Designing a nanobody against an ABM domain-containing protein

The site on this ABM domain-containing protein poses a problem of mixed chemistry. Aliphatic and aromatic side chains from helices, strands and loops lie among charged ones, and a binder has to cover that surface while paying for any polar group it takes out of water.

Target sequence: MASNHGISLHVTVYIDPENVSKFLEYFKPVYDKVVAEPECTFFEVYQSPEDPGTLHWVENWNQTTDWLLNVQIPKDYYKEYFAATEPMFVKPREFKVYNRLGSQYYTAK

Starting nanobody: QLQLVESGGGLVQAGGSMRLSCAASRNIKYWLGGWHRQAPGKQRELVAKILENLIAYADSVKGRFTISRDNTKNTVYLQMNSLKVEDTAVYYCAAFDLSDYEEYWGQGTQVTVSS

Co-folded model of the target and the binder:
Amino acid sequence: MASNHGISLHVTVYIDPENVSKFLEYFKPVYDKVVAEPECTFFEVYQSPEDPGTLHWVENWNQTTDWLLNVQIPKDYYKEYFAATEPMFVKPREFKVYNRLGSQYYTAK
Amino acid sequence: QLQLVESGGGLVQAGGSMRLSCAASRNIKYWLGGWHRQAPGKQRELVAKILENLIAYADSVKGRFTISRDNTKNTVYLQMNSLKVEDTAVYYCAAFDLSDYEEYWGQGTQVTVSS
């Protein structure tokens, strides 16, 4: 644990563009729960301009990857989201984790 | 119903290597999978977890153990290198199926590391 600044989880999903609105309908209740967690310090969702069915989001946590897998992901409020959205993916979702470098390299206005 | 079967345990000398396997009875795409262990007289502890390409290890095994999975075989592996006597334990495969939020456990396999 060389970094004490937490982690950033980057998620990319690939869905048929026709299903983006439906995906976000299932996503929003989980988003609301996640951003209410005191450990979640940032969350933003993006859409690819080249492929409207490609969505990407960033979740910053003041915790470790171990915590994310052991504590956060098992929370049951993800259940409906995972069940409803898995059939929508046209290829497997991707996760990447980065160490946050701290406030020297973080700005929000 | 998901069933998990561990294999690969046994006796090994300190400094040696061993590979554990955990075969699942059906295809699992949304598997928060893992290996836990329980040494004599101790509580069960997490060894490693995997969700897609996210991986976490207990500090005591980092750099020595590697978790991986082969979705074509519905199998999760634990490669254990540089084994120590304190790694002696019963090793359990676990899966948390995110589609139904049910937790499944294997029967356990004994790993004994001799000096």

Every structure and every change in binding described here comes from prediction, with nothing measured. Each design adds mutations to the incumbent, the best nanobody so far, and is compared with it. Residues are numbered sequentially along each chain, not by an antibody scheme.

What does L54E do in CDR2?

Result: The design is predicted to bind far worse. The binder's L54 rests against target L9, L69, F95 and V97, and with glutamate there the nanobody cannot be placed reliably. A charge is probably costly in such a nonpolar patch. The starting design remains the incumbent.

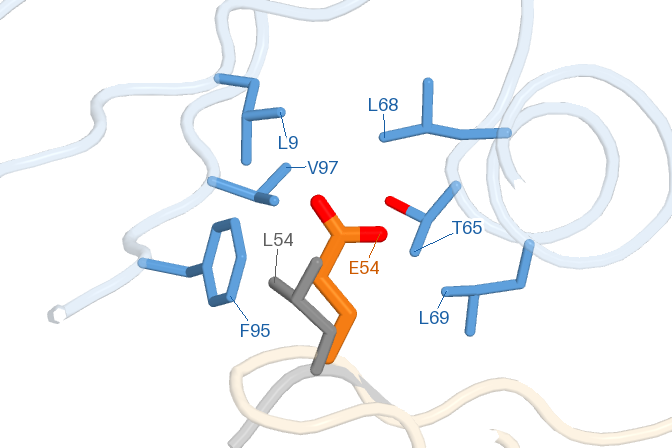
L54E laid onto the earlier pose near target L9, L69, F95 and V97, with the old side chain gray, the new one orange and target residues blue. These views use one predicted model apiece and draw its polar contacts as dashes; a bond that most other predictions lack is treated as absent in the text.

How does L51I, also in CDR2, compare?

Result: It is predicted to bind worse and is dropped. Leucine lies against target L69, whereas isoleucine only grazes L69, I73 and F95, and binder Y30 loses target F82. The two side chains are isomers, so the position of the branch seems to matter.

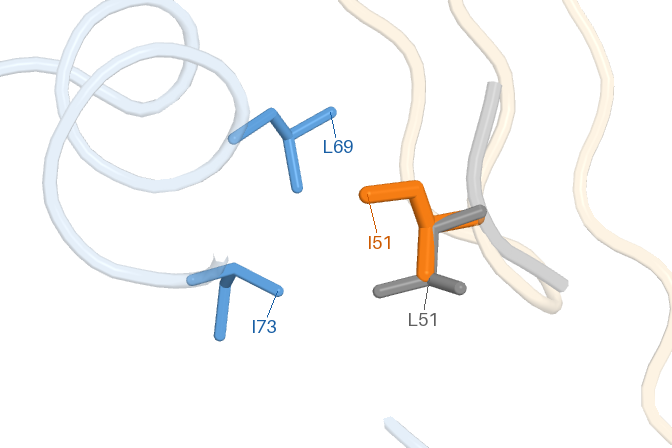
L51I beside target L69 and I73.

What happens with I55T+S99A, in CDR2 and CDR3?

Result: This pair is predicted to bind better and gives the new incumbent. Binder S99 hardly reaches target K79 and A83, but alanine settles against F82 and A83, a surface that plausibly prefers a methyl to a hydroxyl. Binder position 55 stays peripheral. The binder's Y101 trades hydrogen bonds to the backbone of target I73 and K75 for one to that of P74, while losing its packing there. Neither mutation can be credited alone.

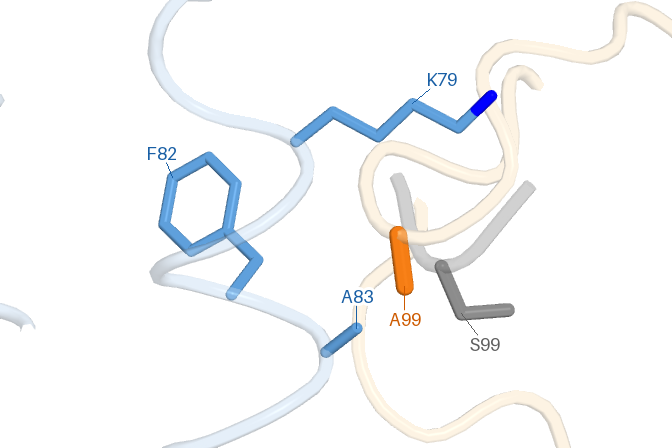
S99A with target K79, F82 and A83.

What about F96L in CDR3?

Result: Predicted binding is better, and L96 is carried forward. Both side chains sit against target P74, so that contact does not explain the gain. Binder Y101 picks up packing with target P74 and K75 and a hydrogen bond to the I73 backbone, perhaps because the smaller leucine lets the loop resettle. Some contacts go, including the hydrogen bond from binder K49 to target N70 and the contact of binder A99 with target F82.

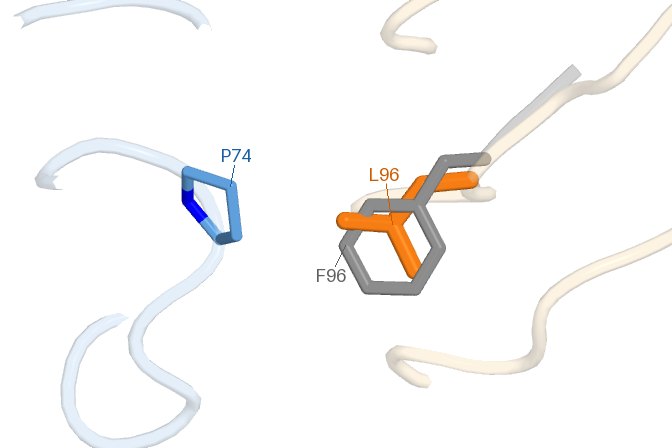
F96L next to target P74.

Does N53S in CDR2 change anything?

Result: The design is predicted to bind about as well as the incumbent, which stays. Asparagine and serine each just brush target F95, so there seems little to lose by shortening the side chain.

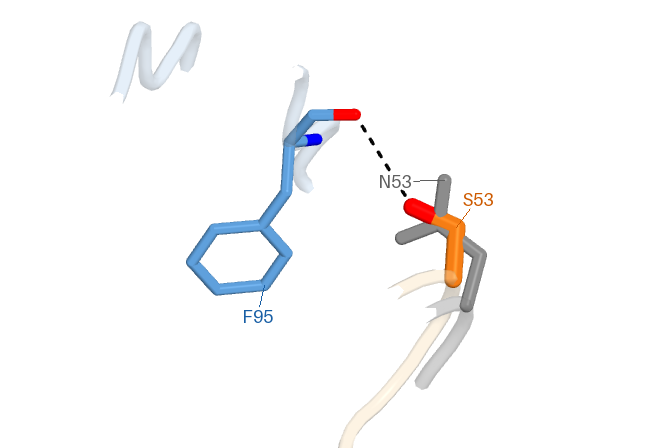
N53S near target F95.

And what does N53T do?

Result: Predicted binding is again essentially unchanged, and N53 is retained. Threonine has the same glancing contact with target F95, suggesting that this position tolerates several small polar residues.

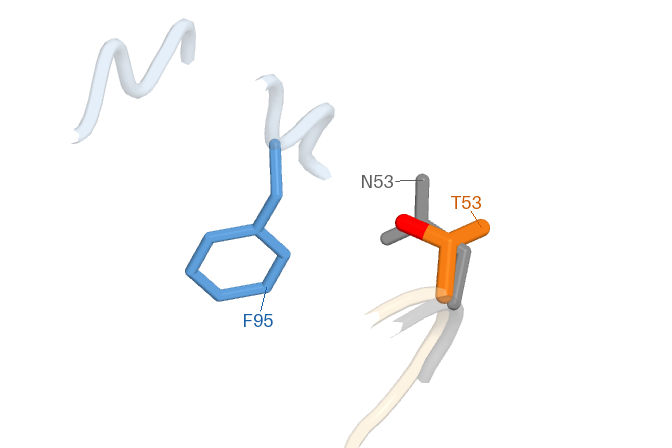
N53T near target F95.

What follows from Y101G in CDR3?

Result: The glycine design is predicted to bind worse and is set aside. The tyrosine hydrogen-bonds to the backbone of target I73 and K75 and spreads over P74, K75, D76, Y78, K79 and F82. Glycine keeps only a faint contact with target K79, and binder L32 loses target L69. The missing aromatic surface and hydrogen bonds are the likely cost.

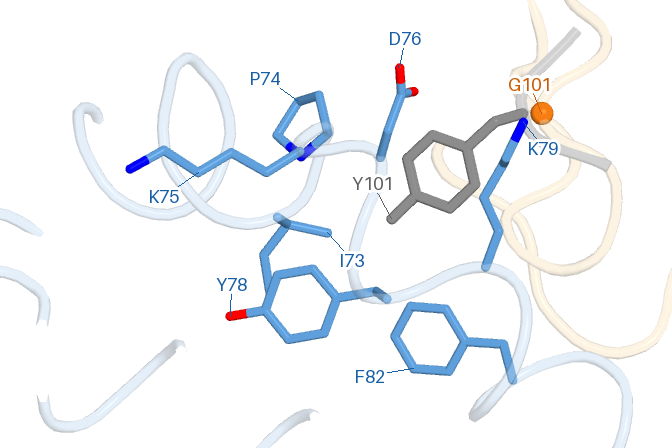
Y101G among target I73, P74, K75, D76, Y78, K79 and F82.

How does L98Y fare in the same loop?

Result: Far worse binding is predicted, so L98 stays. Leucine bridges target I73 and F82, while tyrosine holds only F82. Binder Y101 gains a hydrogen bond to the target P74 backbone but comes away from Y78 and F82, and binder L32 leaves target L69. The larger ring may disturb its neighbours.

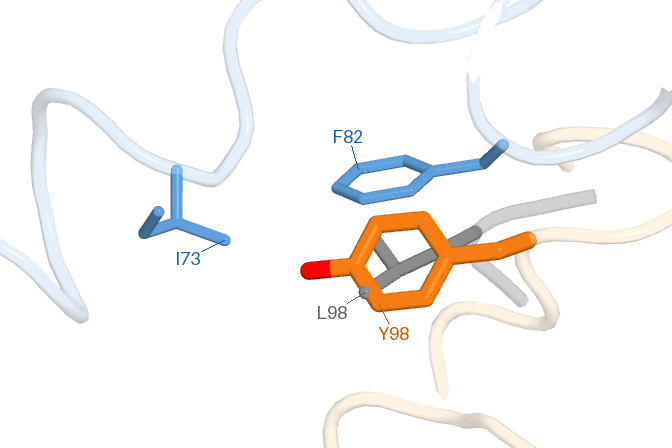
L98Y with target I73 and F82.

What is the effect of L54G+Y57H in CDR2?

Result: The pair is predicted to bind far worse, and neither mutation is kept. In the incumbent, binder L54 covers target L69 and V97, while binder Y57 only skims target D66. The new design has no dependable modelled position on the target. Removing the leucine is the likelier cause, though the two effects are not separated.

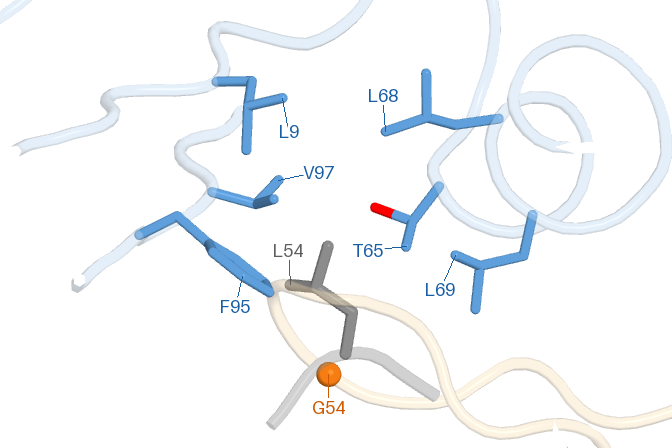
L54G laid onto the earlier pose, with target L9, L69, F95 and V97.

What do L32V+L98N, in CDR1 and CDR3, do together?

Result: This design is predicted to bind far worse and is discarded. Binder L32 reaches target L69, but the shorter valine finds no lasting contact. Binder N98 gives up leucine's packing against target I73 and F82 for light contact with F82, E86 and R93, and binder Y30 slips off target F82 and R93. Both mutations remove nonpolar surface, and either could be responsible.

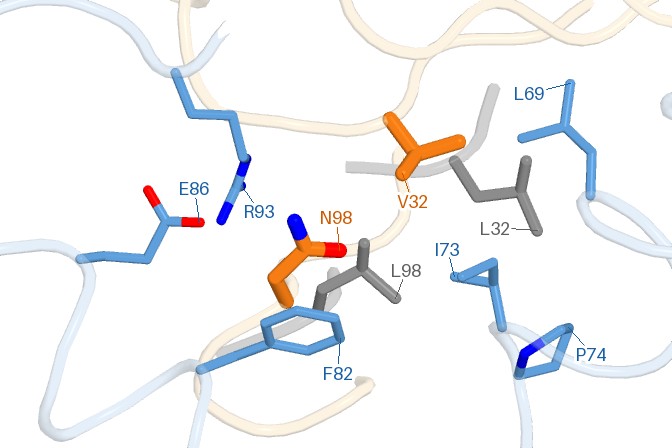
L32V and L98N with target L69, I73, F82, E86 and R93.

What if the mutations are A56L+L98Y, in CDR2 and CDR3?

Result: Predicted binding is far worse, and the incumbent stands. Binder L56 meets target D66 and L69, as alanine does. This time binder Y98 contacts target I73, P74 and F82 and hydrogen-bonds to the L69 backbone, yet binder Y101 again loses target F82, and the salt bridge from binder K62 to target D66 breaks. Extra contacts at one residue can come with losses around it. Since L98Y alone carries a large predicted penalty, the role of A56L is unclear.

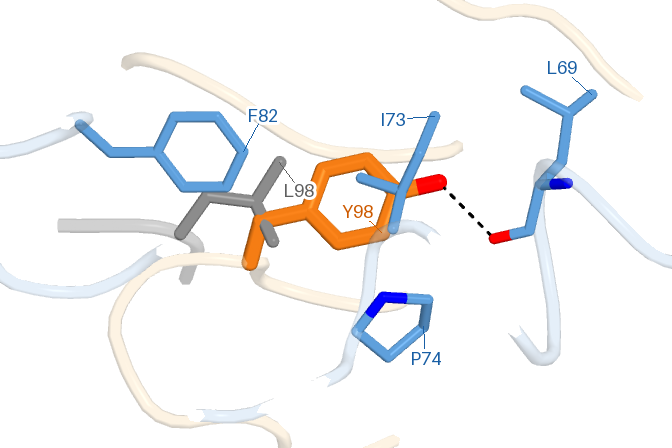
L98Y with target L69, I73, P74 and F82.

How does L98P compare with the incumbent?

Result: It is predicted to bind far worse and is not adopted. Proline keeps target F82 but misses I73, and binder Y30 shifts from target F82 to E86. Proline's shorter reach and constrained backbone may both contribute.

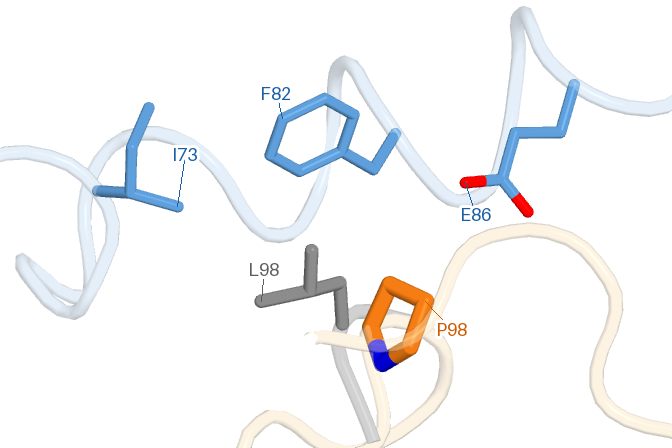
L98P beside target I73, F82 and E86.

What comes of Y30R+L32Q in CDR1?

Result: Worse binding is predicted, leaving the incumbent in place. Binder Y30 lies against target F82 and R93, whereas arginine lies against E86. Binder Q32 replaces leucine's packing with a hydrogen bond to the target L69 backbone. Binder K49 regains its hydrogen bond to target N70, but binder L98 loses target I73. The polar gains apparently do not repay the lost packing.

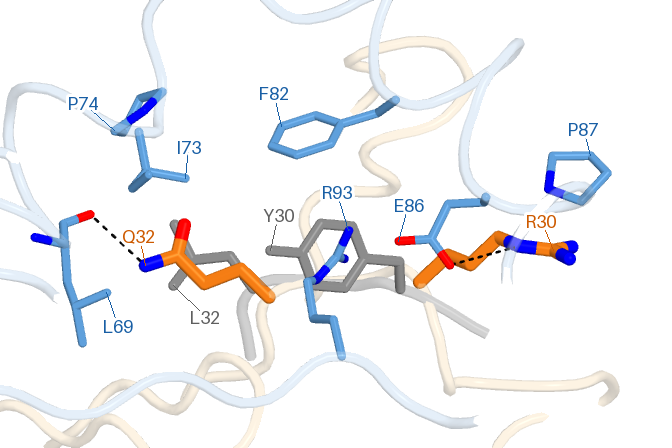
Y30R and L32Q with target L69, I73, F82, E86 and R93.

What does K49F do in CDR2?

Result: The design is predicted to bind far worse, so lysine stays. Both side chains contact target L69, which leaves the size of the drop unexplained locally. Binder L51 loses target I73, binder A56 loses target L69, and binder K62 loses its salt bridge to target D66. A rigid ring may shift a region that accommodates a flexible lysine.

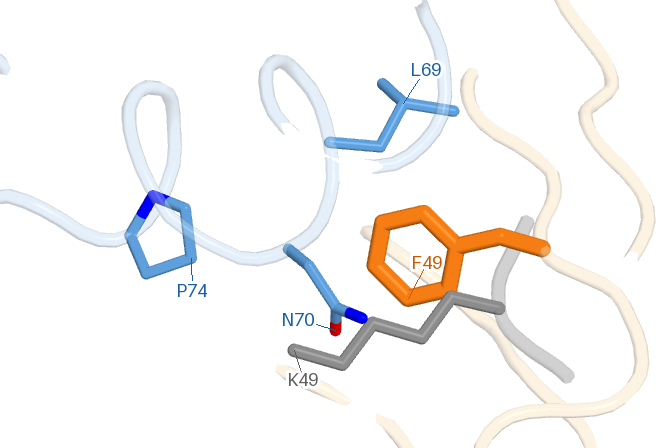
K49F near target L69, N70 and P74.

How about L32Y+L54V, in CDR1 and CDR2?

Result: The combination is predicted to bind far worse and is dropped. Binder V54 keeps leucine's contacts with target L69 and V97. Binder Y32 keeps target L69, adding a hydrogen bond to its backbone and contact with I73. However, binder L96 and L98 lose target P74 and I73, respectively. Tyrosine may crowd CDR3, or valine may fill its patch less fully.

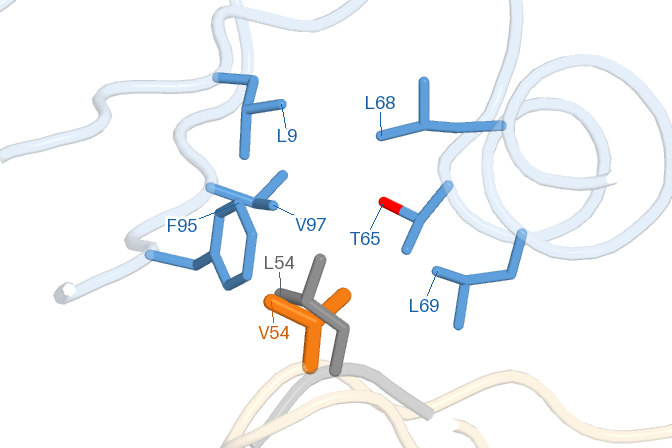
L54V with target L9, L69, F95 and V97.

What happens with E52D+D100K, in CDR2 and CDR3?

Result: This design is predicted to bind better and becomes the incumbent. Binder D52 keeps glutamate's salt bridge to target R93 and its contact with F95, and now also nestles against R93. Binder K100 has no stable contact, whereas the D100 backbone hydrogen-bonds to target K79. Binder L51 gains target F95, binder L32 loses target L69, and binder Y30 moves from target F82 and R93 to E86 and F89. The shorter acid may seat CDR2 more snugly, but neither mutation is tested alone.

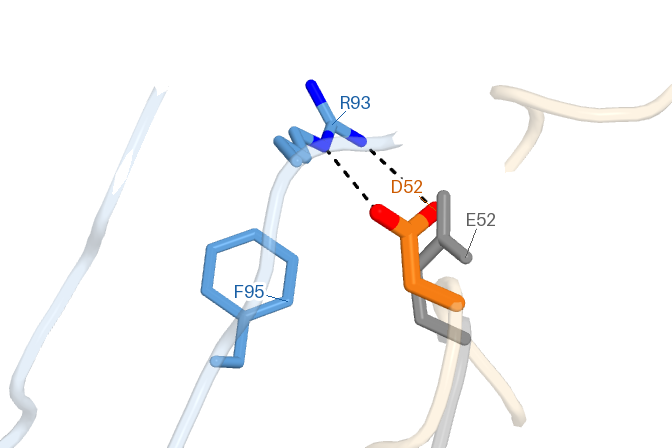
E52D with target R93 and F95.

The best design overall carries E52D+I55T+F96L+S99A+D100K. It is predicted to bind far better than the starting nanobody, and its interface is modelled with confidence.

Final nanobody: QLQLVESGGGLVQAGGSMRLSCAASRNIKYWLGGWHRQAPGKQRELVAKILDNLTAYADSVKGRFTISRDNTKNTVYLQMNSLKVEDTAVYYCAALDLAKYEEYWGQGTQVTVSS

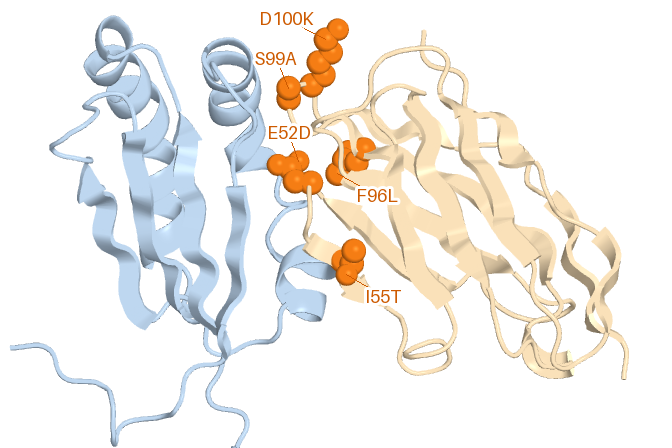
The final complex, with the target pale blue, the binder pale orange and side chains that differ from the start as orange spheres.

So what does this target want from a binder? The predictions favor leucines on its nonpolar surface: binder L54 on target L69 and F95, binder L51 on target L69, I73 and F95, binder L98 on target I73 and F82, and binder L96 on target P74. They also favor tyrosine over glycine at binder position 101, along the target stretch from P74 to K79, and lysine over phenylalanine at binder position 49. The best model pairs binder D52 with target R93 and binder K62 with target D66, and sets binder A99 against target F82 and A83, though D52 and A99 each arrive with another mutation and K62 is never varied. Binder position 53 accepts asparagine, serine or threonine.

On the binder, the predictions argue against an acid at 54, isoleucine at 51, and tyrosine or proline at 98. Paired mutations also suggest caution about shrinking L54 or replacing Y30 or L32. Across these models, a new hydrogen bond is a poor trade when it comes with the loss of well-fitted nonpolar packing.